# Designing a minibinder against ribulose-phosphate 3-epimerase

A protein surface of hydrophobic side chains and open backbone poses a double chemical problem: a partner has to cover the nonpolar parts while supplying hydrogen bonds to the amides it shields from water. Our target, ribulose-phosphate 3-epimerase from the Terrabacteria group, offers such a site. The structures and binding effects here are all model predictions, not experimental findings.

The target sequence, possibly one domain of the enzyme: MLLCPSMMCADYGNLRSEVQALDAAGADVFHCDVMDGSFVPNIAMGLMDIKAVRSATNKPVDCHLMIEEPSRSVNLFLDAGVDLIYIHPESERYCVKTLAAIRDGGAKAGIAINPDTSIASVEELLNEVDYVMVMTVNPGFAGQAFIEF

The starting binder, 94 residues long: SKEEMLLIEQFFYFLIQAILGIPPEPTSFDEPGYYLVIDFPGLGGYSVMIRAESKKELKKLVDKFQKNFGNLSKKELKKAAKKAKKKAKKAVAQ

The binder has three helices and two strands, and its strands pair with the target's backbone. Each mutant is built on the best design so far, the incumbent, and compared with it. Replacements are always in the binder.

## Lysine in place of Phe29, leucine in place of Lys59, methionine in place of Leu77

This mutant is a poorer predicted binder. From a loop, Phe29 nestles among the target's Leu2, Val29, Pro60, Asp83, Leu84 and Lys108; lysine keeps only Leu2 and Pro60. In the second helix, Leu59 preserves the packing but cannot form the salt bridge to target Glu123. In the third, Met77 lets go of target Ile147. Any of these losses could contribute, and the starting design stays.

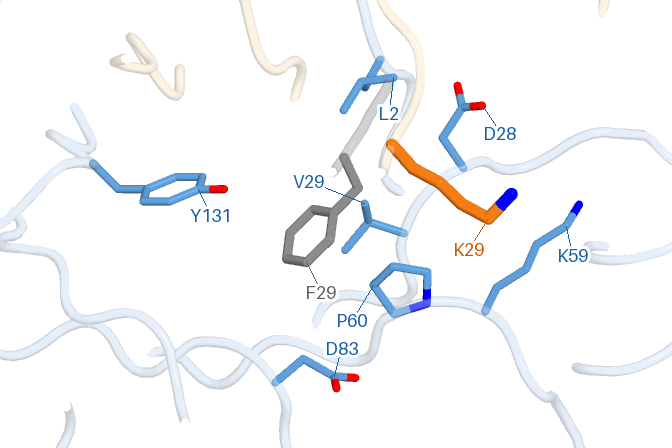
Lysine in place of Phe29 near target Leu2 and Pro60, with the old side chain gray, the new one orange and target residues blue. Each close-up shows one of several predicted models, with close polar atoms joined by dashes; the text follows the consensus of the predictions, so the two can differ.

## Valine in place of Ser28, tyrosine in place of Phe65, alanine in place of Gln66

The model finds this mutant far less likely to bind. In the second helix, Gln66 hydrogen-bonds to the target backbone at Pro115 and Thr117, while Phe65 covers target Val134 and Thr136. Alanine has no amide to make those bonds, and tyrosine only grazes Thr136. Loop position 28 is marginal either way, so the helix is the likelier cause.

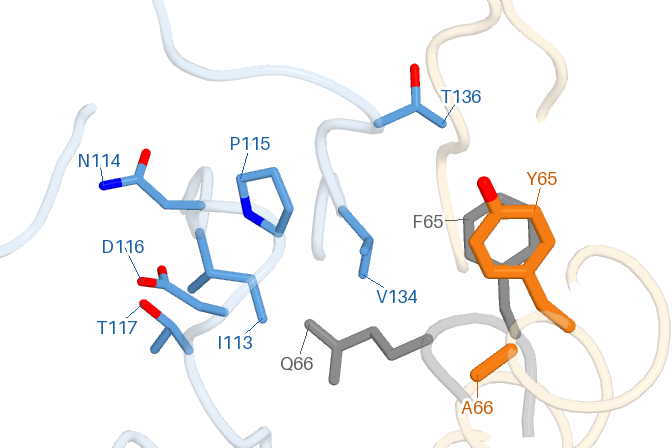
Alanine in place of Gln66 and tyrosine in place of Phe65, with target Pro115, Thr117, Val134 and Thr136.

## Tryptophan in place of Tyr35, lysine in place of Gly42

Predicted binding is essentially unchanged. On the first strand, tryptophan retains the backbone bonds to target Asp130 and Val132, and its larger ring reaches Leu2 as well as Tyr131. In the loop between the strands, Lys42 gains target Val137 and Phe141. The extra contact is not enough to unseat the incumbent.

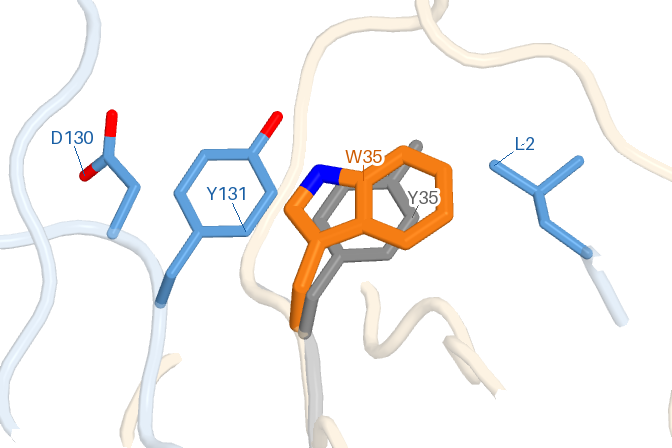
Tryptophan in place of Tyr35, with target Leu2, Asp130 and Tyr131.

## Alanine in place of Pro41, lysine in place of Leu43, tyrosine in place of Ile50

Again, expected affinity holds level. Loop residue Leu43 hardly meets the target, whereas lysine lies against its Thr136, Val137 and Phe146 and bonds to the Phe146 backbone. Positions 41 and 50 contribute little before or after. The third helix loses contact with target Ile147 and part of its hold on Phe149, perhaps offsetting the gain.

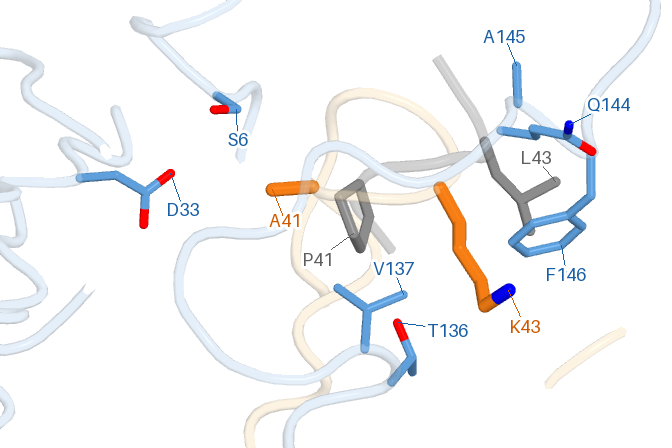
Lysine in place of Leu43 and alanine in place of Pro41, with target Thr136, Val137 and Phe146.

## Leucine in place of Phe11 and of Phe29

These replacements are predicted to weaken binding. In the first helix, Leu11 keeps target Phe149 but misses Ile147. Leu29 gains target Tyr131 and a backbone bond to Lys108, yet gives up Val29, Asp83 and Leu84. Hydrophobicity alone seems insufficient; one or both sites may need a ring's breadth.

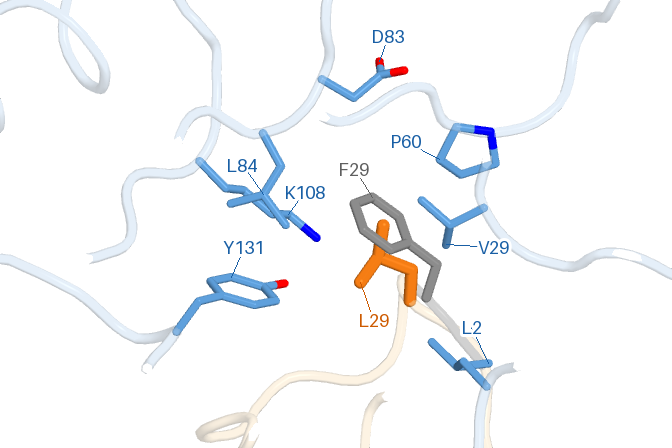
Leucine in place of Phe29, with target Leu2, Pro60, Lys108 and Tyr131.

## Arginine in place of Leu7, methionine in place of Leu77

This mutant is about as likely to bind as the incumbent, by the model. In the first helix, arginine still rests on target Phe149 and adds a hydrogen bond to its backbone. Met77 again loses target Ile147, a contact that appears dispensable.

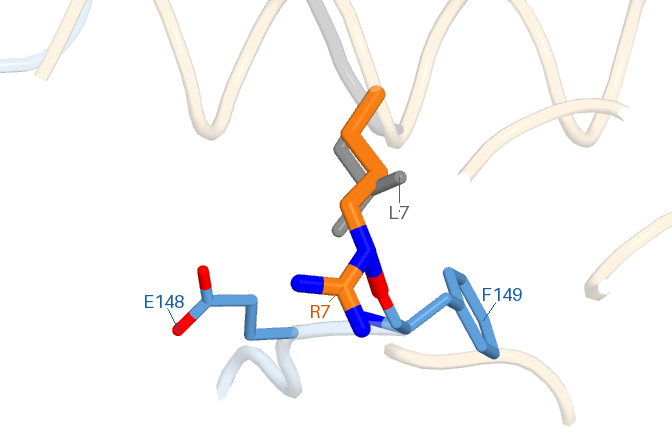
Arginine in place of Leu7, with target Glu148 and Phe149.

## Tyrosine in place of Phe65, glycine in place of Gln66

The pair is expected to reduce affinity. Tyr65 holds target Val134 but not Thr136. Glycine loses all of glutamine's contacts and is also a poor helix former. Binder Val62 slips off Val134 too, suggesting that this face of the helix seats as a unit.

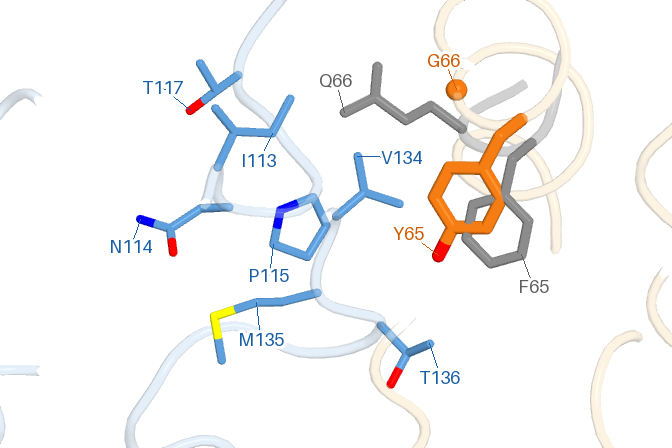
Glycine in place of Gln66 and tyrosine in place of Phe65, with target Pro115, Thr117 and Val134.

## Aspartate in place of Phe65 and of Gly70, alanine in place of Gln66

Here we have a much poorer predicted binder. Asp65 offers a small, charged group where a ring covered target Val134. The hydrogen bonds of Gln66 vanish, and both Ala66 and Asp70, further along the helix, merely brush target Pro115. Losing packing and polar anchoring together probably explains the drop.

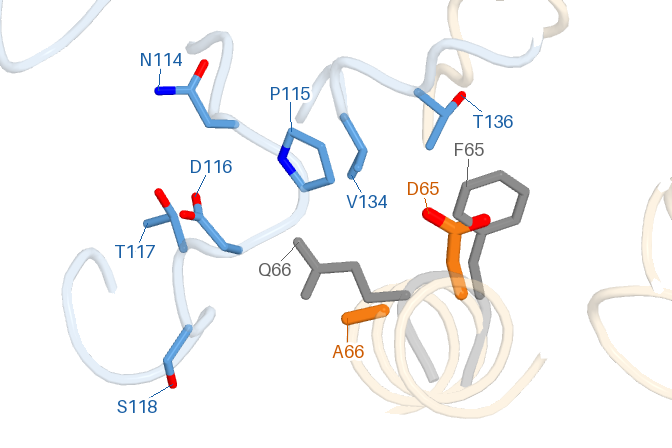
Alanine in place of Gln66 and aspartate in place of Phe65, with target Pro115, Thr117 and Val134.

## Asparagine in place of Asp39, leucine in place of Pro41

The prediction scarcely moves. On the first strand, asparagine removes a negative charge near target Asp33, adds packing on Met135 and extends the backbone pairing. Leu41 finds target Met8. The contacts do not explain why this favorable-looking chemistry brings no gain.

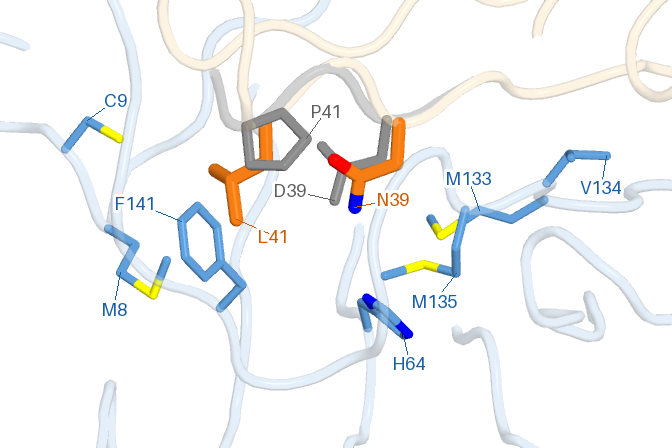
Asparagine in place of Asp39 and leucine in place of Pro41, with target Met8, Met133 and Met135.

## Serine in place of Leu7, valine in place of Ser47

The modelled effect on binding is neutral. Small Ser7 nearly loses target Phe149. On the second strand, Val47 keeps the backbone bond to target Cys4 and adds packing on Cys4 and His31. Either the changes cancel or neither matters much.

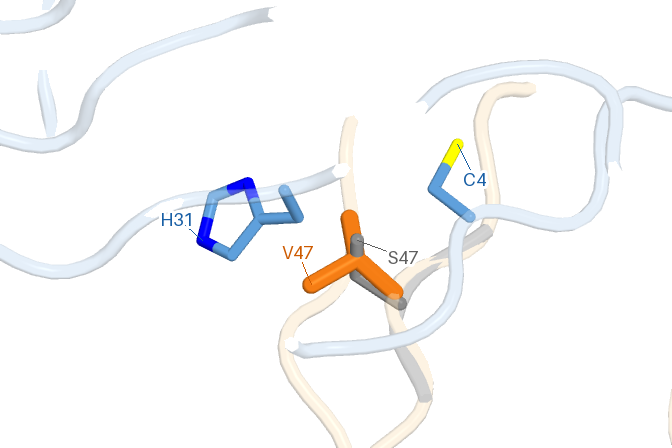
Valine in place of Ser47, with target Cys4 and His31.

## Tryptophan in place of Tyr35, lysine in place of Gly42, valine in place of Ala81

This combination is predicted to strengthen binding and becomes the incumbent, with all three replacements carried forward. Trp35 and Lys42 make the same contacts as when they were neutral as a pair, so Val81, in the third helix, makes the difference in this background. Curiously, it loses alanine's contact with target Phe149, while binder Ile8 gains one. The effect may be indirect, through helix packing, but the contacts do not settle it.

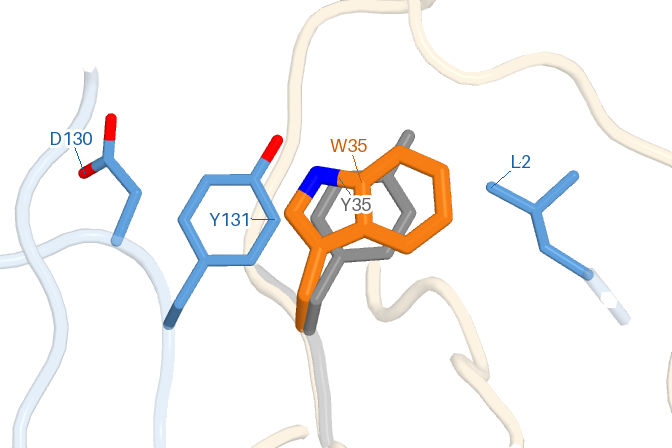
Tryptophan in place of Tyr35, beside target Leu2 and Tyr131.

## Phenylalanine in place of Tyr46, glutamate in place of Lys59

By the model, this mutant is less likely to bind than the new incumbent. On the second strand, Phe46 covers target Leu3, Pro5 and Phe146 just as tyrosine does. Glu59, however, turns the salt bridge with target Glu123 into a meeting of like charges, the more plausible cause.

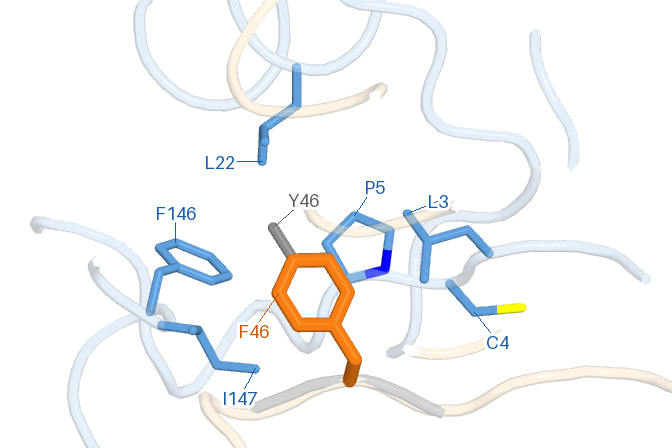
Phenylalanine in place of Tyr46, with target Leu3, Pro5 and Phe146.

## Aspartate in place of Glu9, arginine in place of Lys85

These conservative replacements leave predicted affinity about where it is. In the first helix, the shorter Asp9 no longer crowds the negative charge of target Asp28, but only skims Met1 and Leu3. In the third, Arg85 leans on target Phe149 as lysine does.

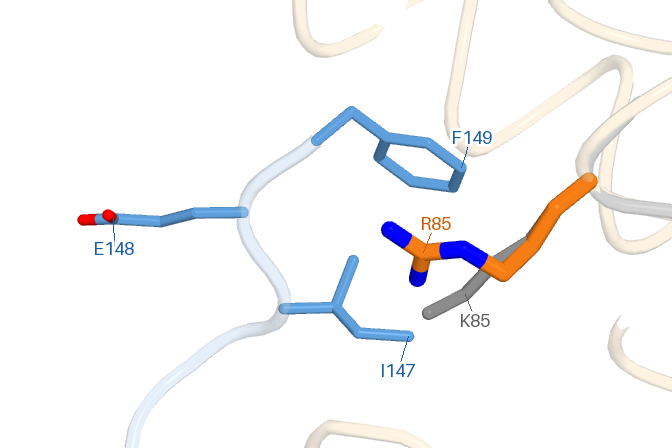
Arginine in place of Lys85, with target Ile147, Glu148 and Phe149.

## Tyrosine in place of Phe12 and of Val37, lysine in place of Glu25

The result is a poorer predicted binder. Helical Tyr12 and loop residue Lys25 keep their predecessors' contacts around target Met1. On the first strand, Tyr37 retains valine's contacts, reaches target Cys4 and hydrogen-bonds to His31. Meanwhile binder Phe29 loses target Tyr131, and binder Met49 trades target Val29 for Tyr131. The bulky ring may be crowding its neighbors, though it is not tested alone.

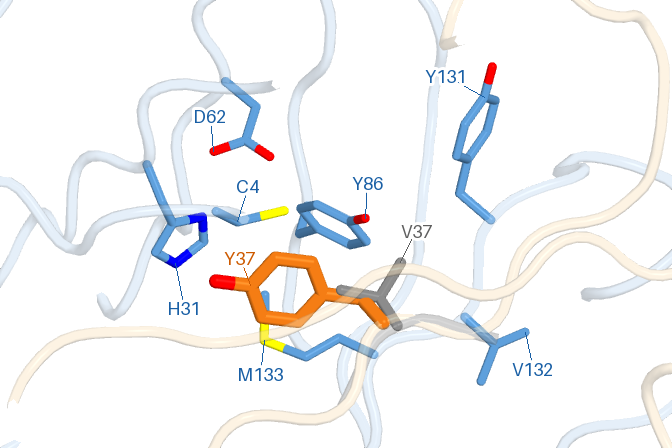
Tyrosine in place of Val37, with target Cys4, His31, Tyr86 and Met133.

## Valine in place of Pro26 and of Lys55, methionine in place of Asp39

This set is expected to reduce affinity. Met39 adds packing on target His31 and Met135, and loop position 26 stays peripheral. In the second helix, Val55 touches target Leu126 but forfeits lysine's hydrogen bond to Asn127, while binder Gln66 loses its bond to Pro115. The added hydrophobic contact may not repay those polar losses.

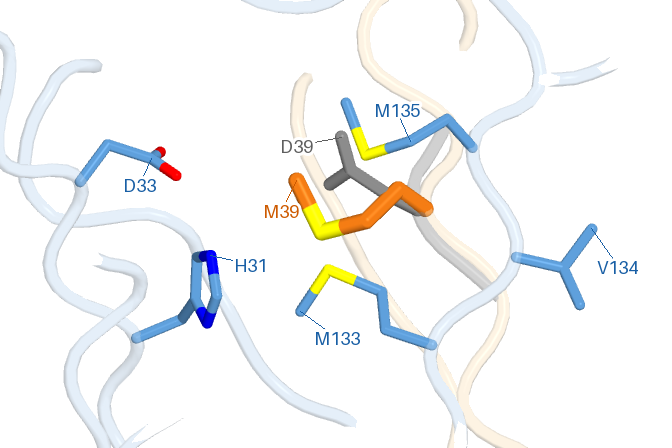
Methionine in place of Asp39, with target His31, Met133 and Met135.

## Threonine in place of Ile8, tyrosine in place of Glu9

This mutant is more likely to bind, by the model, and takes over as the incumbent. In the first helix, Thr8 keeps target Leu3 and Phe149 while releasing Ile147. Tyr9 removes the repulsion with target Asp28, covers Met1 and Leu3, and hydrogen-bonds to the Met1 backbone. The Asp9 mutant also eased that repulsion without a predicted gain, so the ring's new contacts are the likelier explanation, although Thr8 may share the credit.

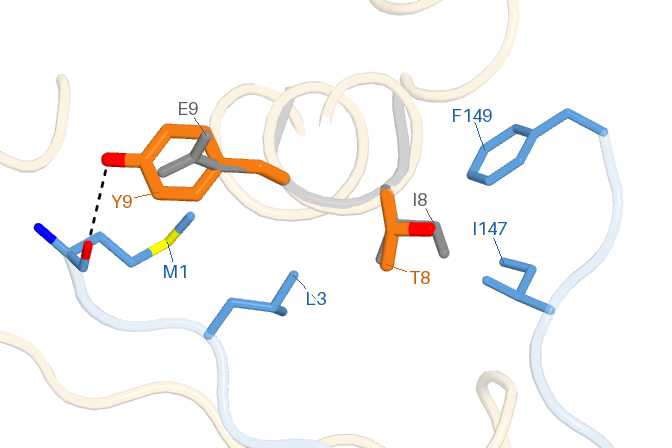
Threonine in place of Ile8 and tyrosine in place of Glu9, with target Met1, Leu3, Ile147 and Phe149.

## Methionine in place of Val48, tyrosine in place of Lys85

Together these are predicted to weaken binding. On the second strand, Met48 reaches target Leu3 as well as Met1. But Tyr85 loses target Ile147, and binder Lys89 loses both its packing and its hydrogen bond at Phe149. The larger side chains may disturb the fit around the target's two ends.

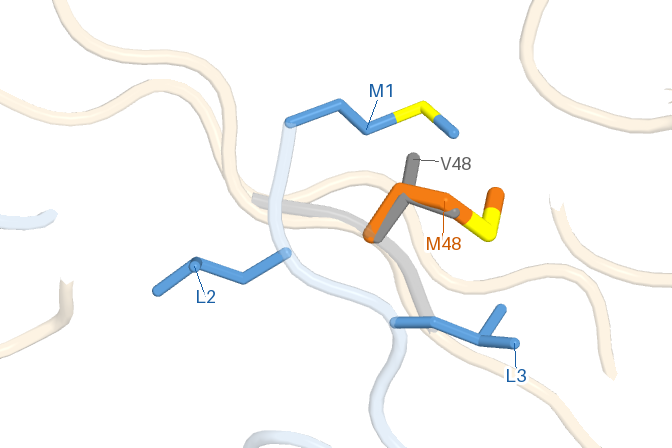
Methionine in place of Val48, with target Met1, Leu2 and Leu3.

## Arginine in place of Lys2, glutamate in place of Leu7

Expected affinity is much the same, and the incumbent stays. At the start of the first helix, Arg2 rests on target Ala25 as lysine does. Glu7 leaves target Phe149, as does binder Lys89, so those contacts seem expendable here.

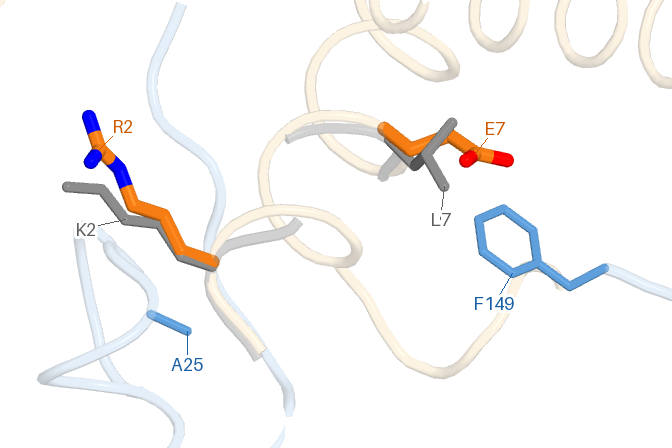
Arginine in place of Lys2 and glutamate in place of Leu7, with target Ala25 and Phe149.

## What this target wants from a binder

The best design carries Thr8, Tyr9, Trp35, Lys42 and Val81. It is a far better predicted binder than the start, with a confidently modelled interface.

Its sequence: SKEEMLLTYQFFYFLIQAILGIPPEPTSFDEPGYWLVIDFPKLGGYSVMIRAESKKELKKLVDKFQKNFGNLSKKELKKAVKKAKKKAKKAVAQ

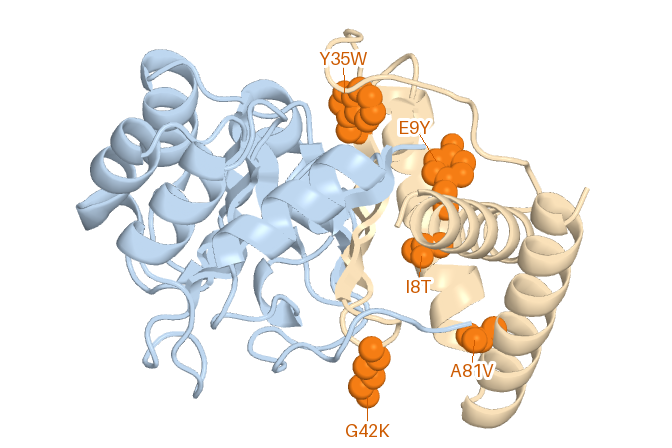
The final complex, target pale blue and binder pale orange, with side chains that differ from the start as orange spheres.

Because replacements come in groups, most single-position preferences are inferences. The predictions favor keeping both strands paired with the target backbone and surrounding them with fitted hydrophobic side chains: phenylalanine at binder positions 11, 29 and 65, and compact valines at 37 and 48. They favor tyrosine at 9, alongside Thr8, over the target's Met1 and Leu3, and Val81 in company with Trp35 and Lys42.

On the second helix, they favor specific polar partners: Gln66 for the target backbone at Pro115 and Thr117, Lys59 for Glu123, and probably Lys55 for Asn127. Position 7 tolerates varied chemistry. The predictions argue against replacing Phe65 and Gln66 together, shrinking the ring at 29, placing an acid opposite target Glu123, or adding bulk merely to collect more contacts.